Side-chain replacements in a minibinder against a GGDEF domain-containing protein

The starting design, a 90-residue minibinder, sat with its first strand paired against a strand of the target, a GGDEF domain-containing protein from Lactobacillus delbrueckii. All structures and binding effects here were computed, not measured.

Target sequence: MDAEKSKFLSENDLLTGIRNRNYYQHEINNLLQAAQESVTYVFCDVNGLHETNNKFGHEAGDRMLIALASELAKSFGQDLSFRFGGDEFLAITLDERLDKVQAKSDQILSNLKKHATTFQSGSSRQRTTT

Starting design: MKIYIIHYPKLKDEESKKKFQAFLNEVGDYGFGEFISSNEKANEELEEELKKLLKKAGLPTDAKLKIDKDKKEVVFTVTENGKFEEEEEE

A model of the two together, with the target as the first chain:
């Protein structure tokens, strides 16, 4: 029980539920062995996290990080999506054409823009103060 | 939000795998978004810095680099000129 909990925490990011840096370092060579043709690394940097936290509170920043992690896991898989810390994310995909990875990346950016717009709109209307 | 894509053929040699993985770790820690946004010459400087990192890792420096400012993407393709595709054939 405690050993299983400790292993989960050693392998997964607590906030987002996707893999962490420790899991990447331990498993990346094994994960890459499944590749037959190509490997693609997708690095994501969440710009403006400090600004979002300052304007809308830390819960808003956390929701943005969770949303990004969810999009990465949906597009590239739970075991190949990683948060290294702060605002740094990585996803890996094997044997996928570059144009397909680019299309997934475009969709992720679009979906996250919608999340930010919806949050900011809702916050502005509900928190109109003088 | 910025996305950087590095796409490359499966490396056959374990030493090359280790070198390229070390390079990819440095790329991830480099903070490309901040570097790219400094000025228009930043993309040429980024290409030069990536080539220096490849050289430091013992990898071919003639790899193809594509930067798409409109999508805020940096695409890095390693080709057979870097001997990666030749390892797939035989």
């Amino acid at each position: 029980m405690d050993a299983e909990k400790s292993k989960f925490l050693s392998e997964n990011d607590l906030l987002t539920g996707i893999r962490n840096r420790n899991y990447y370092q331990h498993e990346i060579n094994n994960l890459l062995q499944a590749a037959q043709e190509s490997v693609t690394y997708v690095f994501c940097d969440v710009n403006g996290l400090h600004e979002t936290n300052n304007k809308f509170g830390h819960e808003a920043g956390d929701r943005m990080l969770i949303a990004l992690a969810s999009e990465l896991a949906k597009s590239f898989g739970q075991d190949l999506s990683f948060r290294f810390g702060g605002d740094e994310f990585l996803a890996i995909t094997l044997d996928e054409r570059l144009d397909k990875v680019q299309a997934k990346s475009d969709q992720i950016l679009s979906n996250l823009k919608k999340h930010a717009t919806t949050f900011q709109s809702g916050s502005s209307r509900q928190r109109t103060t003088t | 939000m910025k996305i950087y894509i590095i796409h490359y053929p499966k490396l056959k040699d374990e030493e090359s795998k280790k070198k390229f993985q070390a390079f990819l770790n440095e790329v991830g820690d480099y903070g490309f978004g901040e570097f790219i946004s400094s000025n228009e010459k930043a993309n040429e400087e980024l290409e030069e810095e990536l080539k220096k990192l490849l050289k430091k890792a013992g990898l071919p420096t003639d790899a193809k680099l594509k930067i798409d400012k409109d999508k805020k993407e940096v695409v890095f393709t390693v080709t057979e000129n870097g001997k990666f595709e030749e390892e797939e054939e035989e």

Backbone hydrogen bonds joined binder residues 2, 4, 6, 8 and 10 to target Asp45, Phe43, Tyr41, Val39 and Glu37, respectively. Binder Met1 and Ile3 lay against a largely hydrophobic surface around target Leu109. The binder's first helix met target Ile28 and Tyr41, while its Lys71 and Val75 reached the target helix bearing Asp106 and Leu98. In each round, a script made replacements in the best design so far, the parent sequence.

Round 1. When introduced into this binder, I3W and N25W impaired predicted binding. In the first strand, Trp3 kept Ile3's contacts with target Cys44 and Ser105 but exchanged Leu109 for Val42, Leu72 and Ile108. In the first helix, Trp25 rested on target Gln25, giving up Asn25's hydrogen bond to target Tyr24. The bulky rings may have reached new neighbours at the expense of fit.

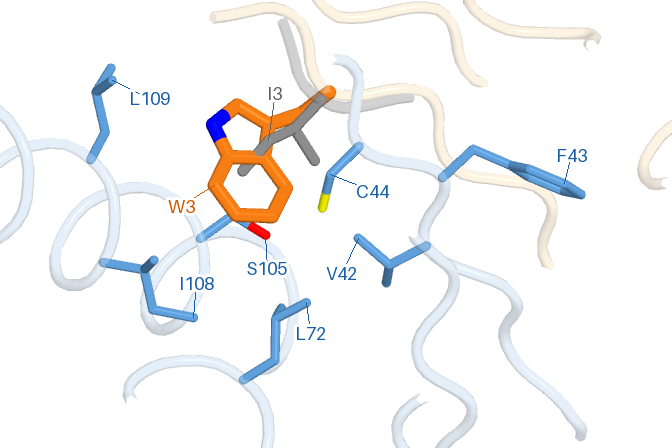
I3W near target Val42, Cys44, Ser105 and Leu109, with the old side chain gray, the new one orange and target residues blue. The close-ups each come from a single predicted structure, whose polar contacts are dashed; a bond that most other predictions lack is treated as absent in the text.

Round 2. For P9Y, Q21K and E88I, the model gave greatly improved binding. Tyr9, in the first strand, lay against target Glu37, which proline had only grazed. Helical Lys21 kept glutamine's contact with target Ile28 and added a hydrogen bond to Asn29, a pairing suited to lysine's greasy stem and polar tip. Ile88, in the tail, merely brushed target Arg97. Binder Lys10 also gained a salt bridge to target Glu37, and binder Glu85 a backbone hydrogen bond with target Arg97. The credit could not be divided, and all three were carried forward.

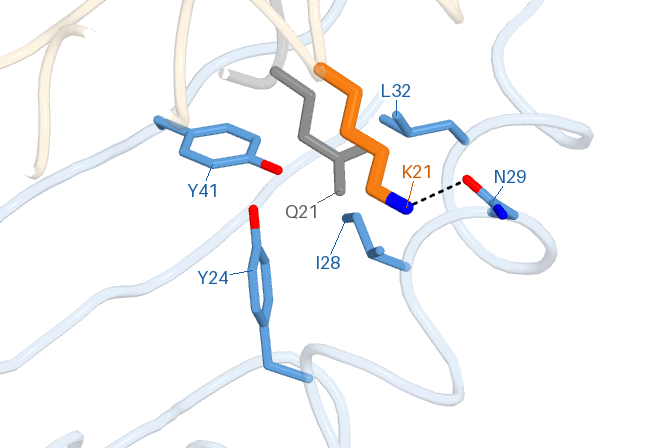
Q21K beside target Ile28, Asn29 and Leu32.

Round 3. The Y4Q, I6Q, E73L variant was expected to bind far less tightly than the parent sequence. Both glutamines kept their strand pairing, but Gln4 lost tyrosine's packing on target Phe43, which Gln6 now touched. In the third strand, Leu73 traded a hydrogen bond to target Ser105 for contact with Leu98. The pose shifted and several contacts with target Glu37 vanished. Polar amides probably suited this aromatic surface poorly.

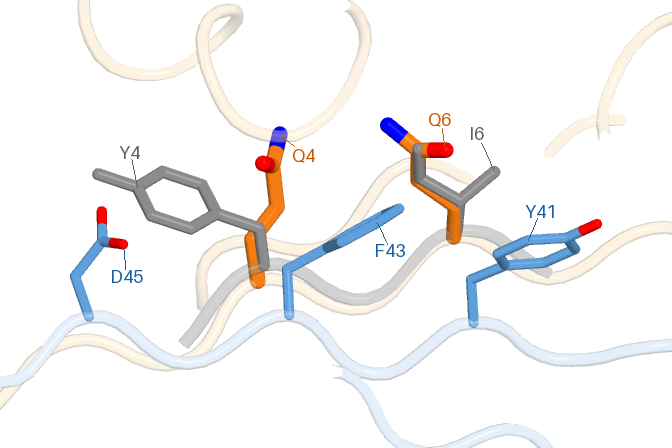
Y4Q and I6Q opposite target Tyr41, Phe43 and Asp45.

Round 4. Introducing I6L and Y9D sharply impaired predicted binding. Leu6 kept the backbone bond to target Tyr41, although leucine generally favors strands less than isoleucine does. Asp9 hardly reached target Glu37, where tyrosine had packed, and Lys10's salt bridge was lost. An acid so near that glutamate may have been repelled.

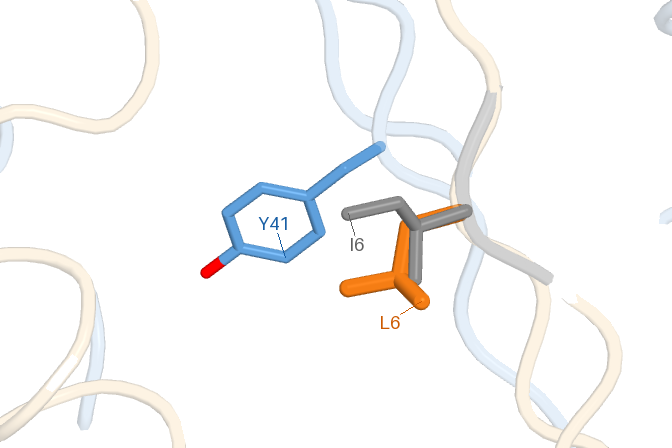
I6L beside target Tyr41.

Round 5. The model returned much poorer binding for H7N, K17F and E86Q, with no reliable placement of the binder. In the parent sequence, His7 had hydrogen-bonded to target Thr40 and touched Leu98, while Glu86 had only skimmed Arg97. Helical Lys17 had bonded to the backbone of target Leu32, Gln33 and Ala35, apparently capping a helix end. Phenylalanine cannot do that, though the cause remained uncertain.

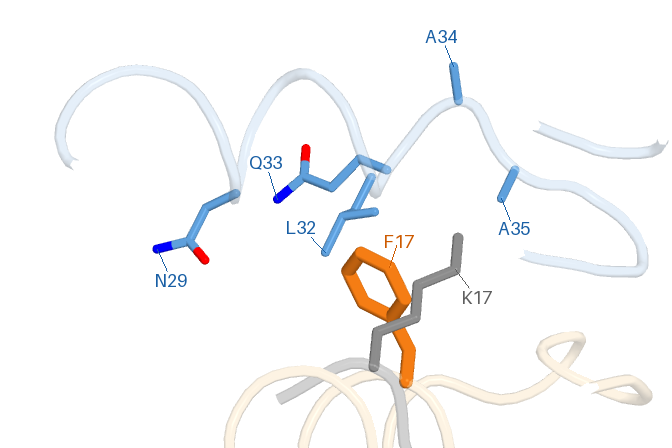
K17F near target Leu32, Gln33 and Ala35.

Round 6. The Y9K, E85F variant was predicted to bind much more weakly than the parent sequence. Despite its complementary charge, Lys9 made little of the contact tyrosine had with target Glu37. Phe85, in the tail, lost glutamate's hold on target Arg97 and the Leu98 backbone. Together with round 4, this hinted that position 9 benefited more from a ring than from either charge.

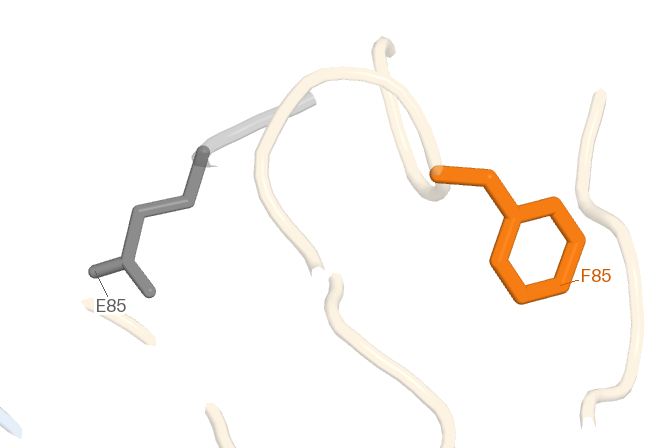
E85F, with the old binder laid onto the new pose and no target residue close enough to draw.

Round 7. Placed in this binder, Y4R, K17V and K71R greatly weakened modelled binding. Arg4 stayed on target Phe43 and added a salt bridge to Asp45, while Arg71, in a loop, preserved the bridge to target Asp106. Val17 still touched target Leu32 but lost all of lysine's bonds to the target backbone. The new ion pair seemingly could not offset that loss and the loosening around target Glu37.

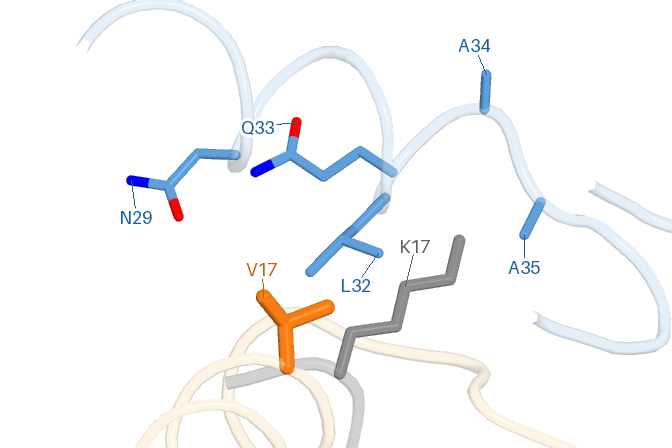
K17V near target Leu32, Gln33 and Ala35.

Round 8. For K2I and F20Y, computed binding fell steeply. Ile2, at the start of the strand, remained paired with target Asp45 but lost lysine's contacts with Asn47. Helical Tyr20 stayed on target Val39 and added a hydrogen bond to its backbone, while binder Lys17 let go of target Ala35. Accommodating the hydroxyl may have nudged the binder's helix.

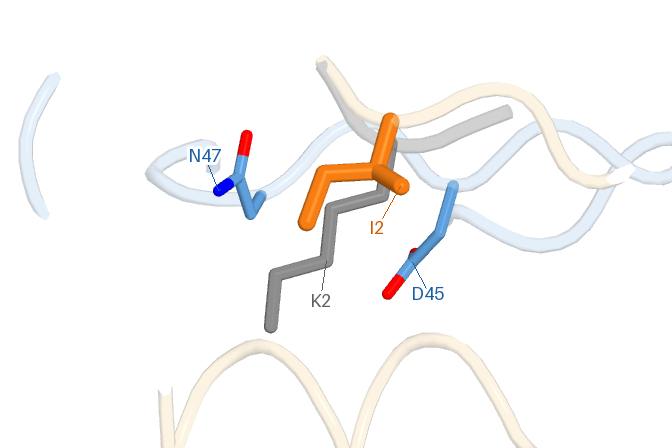
K2I beside target Asp45 and Asn47.

Round 9. The E14K, E85Y, E90T variant was expected to bind far less well than the parent sequence. Helical residue 14 only grazed target Gln33, before and after. Tyr85 still lay against target Arg97 but lost glutamate's hydrogen bonds, and Thr90 gave up a salt bridge to that arginine. Removing two acids from beside a basic residue plausibly loosened the tail.

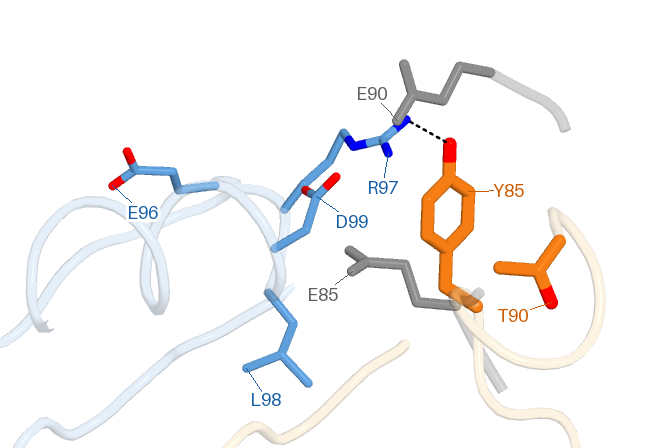
E85Y and E90T near target Arg97 and Leu98.

Round 10. When introduced together, K2I and L24I improved predicted binding. Ile2 again kept its pairing with target Asp45 and dropped the Asn47 contacts, while helical Ile24 lay on target Tyr41 as leucine had. Binder Glu90 lost its salt bridge, so the contacts did not explain the gain. Isoleucine's preference for strands may have helped at position 2, and its tolerance here cast suspicion on F20Y in round 8. Both replacements joined the parent sequence.

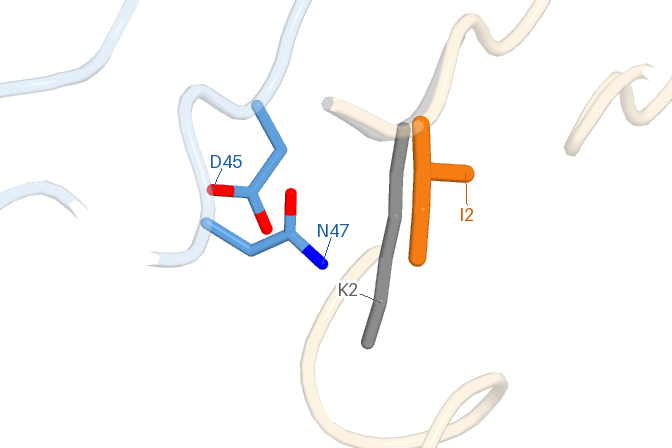
K2I next to target Asp45 and Asn47.

Round 11. Modelling Y8Q, G33I and K66V gave strongly impaired binding. Gln8 kept the strand pairing with target Val39, but binder Lys10's salt bridge and Leu11's backbone bond to target Glu37 disappeared. Ile33, in the second helix, packed on target Asp45, which glycine had hardly reached; residue 66, in the second strand, stayed clear of the target. The tyrosine ring may have braced the end of the paired strand.

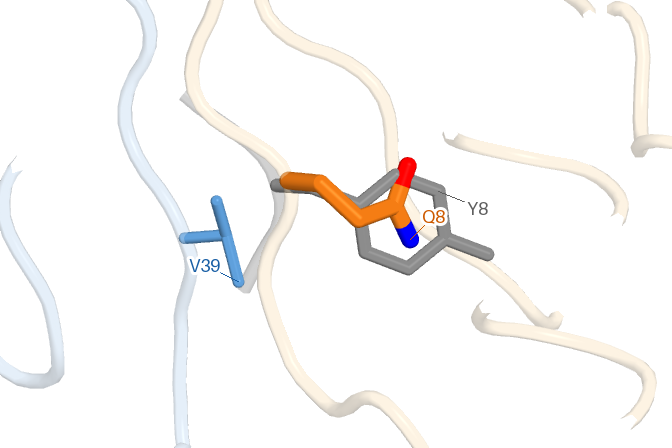
Y8Q opposite target Val39.

Round 12. The G33I, F84E variant was predicted to bind far more weakly than the parent sequence. Ile33 again pressed on target Asp45, an unpromising partner for a hydrocarbon. Tail residue 84 had no lasting target contact in either form, yet neighbouring Glu85 lost its backbone bond with target Arg97. Phe84 might have positioned the tail from within the binder.

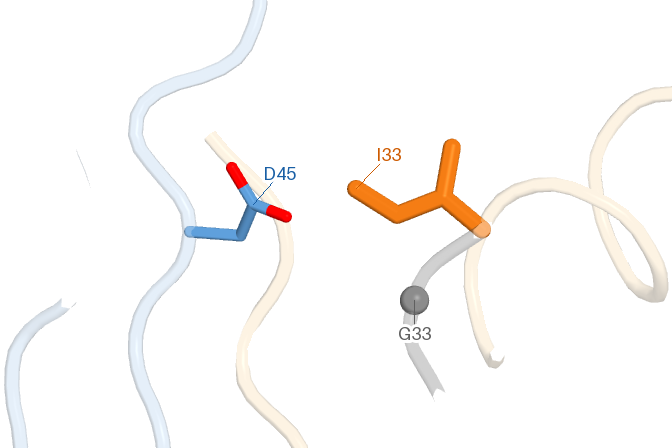
G33I beside target Asp45.

Round 13. In this binder, I6A, E14D and E73P severely impaired predicted binding. Ala6 stayed paired with target Tyr41 but lost isoleucine's contact with Phe43, and Asp14 no longer brushed target Gln33. Pro73 touched target Ser105 without glutamate's hydrogen bonds to it and Gln102, and binder Lys71 lost its salt bridge. Proline, lacking a backbone NH, may have distorted the third strand.

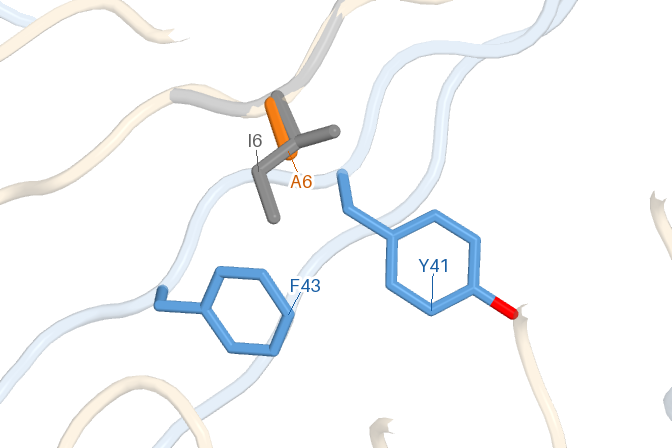
I6A opposite target Tyr41 and Phe43.

Round 14. The model gave much weaker binding for Y4L, F84E and E86I. Leu4 preserved both pairing and packing with target Phe43, and the two tail positions remained marginal to the interface. However, binder Glu85 again lost its bond with target Arg97, and Lys10 its salt bridge. The replaced residues' own contacts offered little explanation.

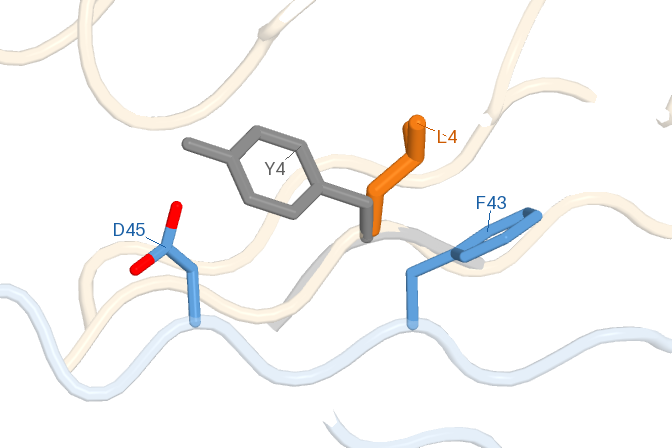
Y4L beside target Phe43 and Asp45.

Round 15. The K71R, E73D, V75T variant was expected to bind much less tightly than the parent sequence. Arg71 kept the bridge to target Asp106, and Thr75, in the third strand, stayed on target Leu98 with a more polar surface than valine's. Asp73 lost the hydrogen bonds to target Gln102 and Ser105 while remaining near Asp106. The shorter acid apparently kept the repulsion without the compensation.

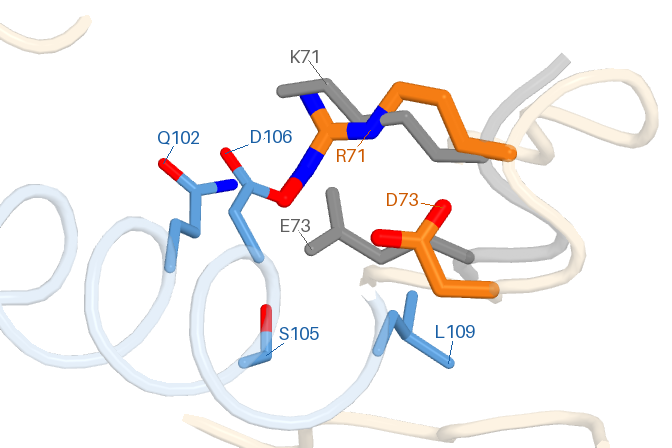
K71R and E73D facing target Gln102, Ser105 and Asp106.

Round 16. Introducing K66V and E86I greatly reduced predicted binding. Residue 66 remained away from the target, and Ile86 lost only a glancing contact with target Arg97. Yet binder Glu85 released that arginine and Lys10's salt bridge broke, suggesting an indirect effect that the contacts could not trace.

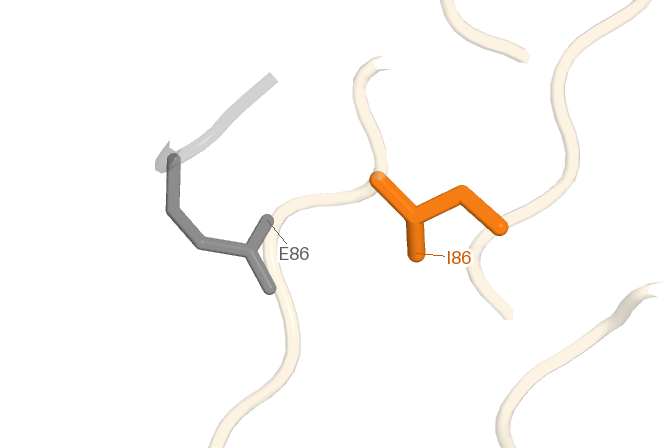
E86I, with the old binder laid onto the new pose and no target residue near enough to draw.

Round 17. For I6M, E85R and E86W, modelled binding dropped sharply. Met6 retained isoleucine's contacts with target Tyr41 and Phe43, but neither Arg85 nor Trp86 settled on the target. Like phenylalanine and tyrosine before it, arginine failed to reproduce Glu85's hydrogen bonds, and it probably repelled target Arg97 as well.

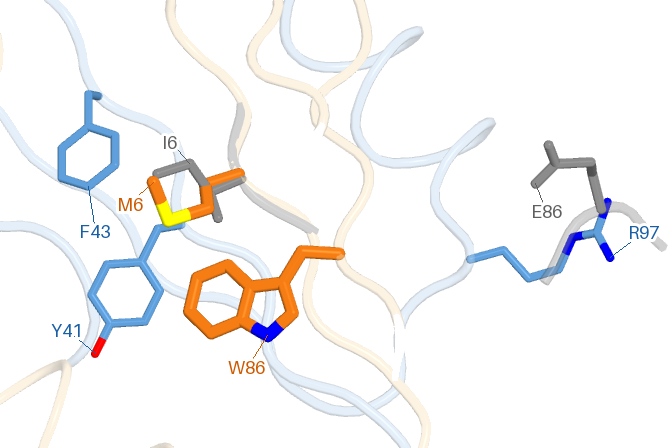
I6M and E86W, with target Tyr41, Phe43 and Arg97.

Round 18. The M1L, Y4I, K21R variant was predicted to bind far less tightly than the parent sequence. Ile4 kept its contacts with target Phe43, and Arg21 kept lysine's while adding target Leu32. Leu1 held target Val46 and Leu109 but lost Leu68 and Leu112, and binder Ile3 came off target Cys44 and Ser105. Methionine's longer, flexible chain probably filled this hydrophobic site better.

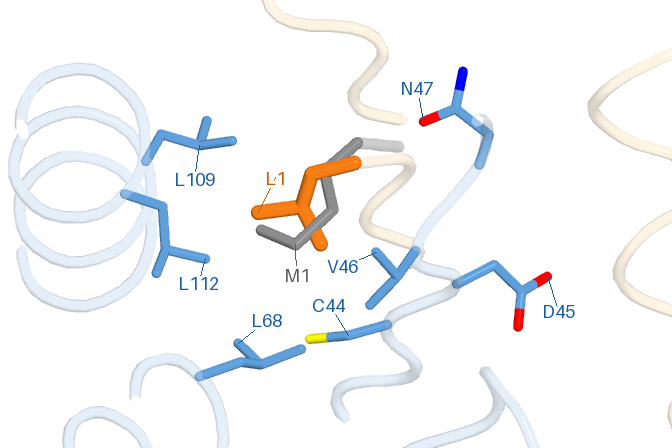
M1L among target Val46, Leu68, Leu109 and Leu112.

Round 19. When introduced into this binder, I24V and E86A greatly impaired predicted binding, leaving no dependable model of the complex. Ile24 had lain on target Tyr41, whereas Glu86 had only brushed target Arg97. Valine may have been too short to fill the space, but with no new contacts to inspect, neither replacement could be blamed.

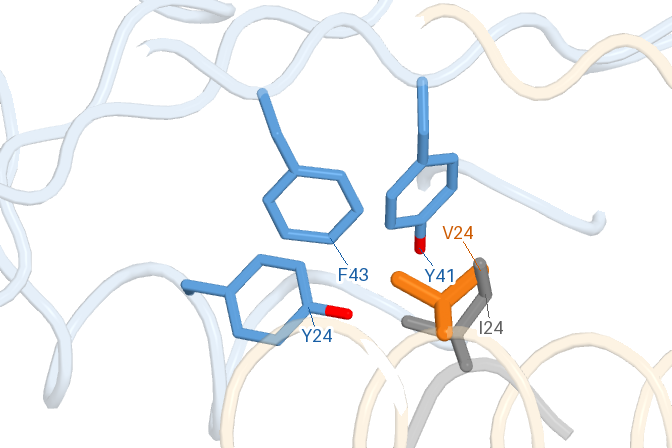
I24V near target Tyr24, Tyr41 and Phe43.

The best design was that of round 10, carrying P9Y, Q21K, E88I, K2I and L24I. It had a confidently modelled interface and was predicted to bind far better than the start.

Final design: MIIYIIHYYKLKDEESKKKFKAFINEVGDYGFGEFISSNEKANEELEEELKKLLKKAGLPTDAKLKIDKDKKEVVFTVTENGKFEEEIEE

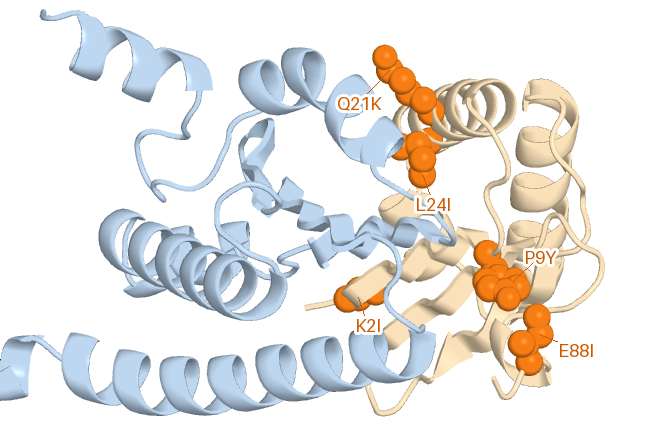
The final complex, with the target pale blue, the binder pale orange and side chains differing from the start as orange spheres.

Because replacements always came in groups, the preferences at single positions were inferences. The predictions favored a binder strand paired along target Glu37 to Asp45, with long hydrophobic Met1 and branched Ile3 near target Leu109, aromatic Tyr4 and branched Ile6 over target Phe43, and His7 at target Thr40. Tyrosines at binder positions 8 and 9 went with a Lys10 salt bridge to target Glu37, which many poorer variants lost.

In the binder's helix, the predictions favored Lys17 for the target backbone around Leu32 to Ala35, Lys21 for target Ile28 and Asn29, and hydrophobic Phe20 and Ile24 against target Val39 and Tyr41. On the other flank they favored a base at 71 for target Asp106, a full-length glutamate at 73, hydrophobic Val75 on target Leu98, and acidic Glu85 at target Arg97. They argued against shrinking the hydrophobic anchors or making them polar, adding bulk at binder positions 3 and 33, charging position 9, and disturbing tail residues 84 to 86, even for the sake of an extra contact.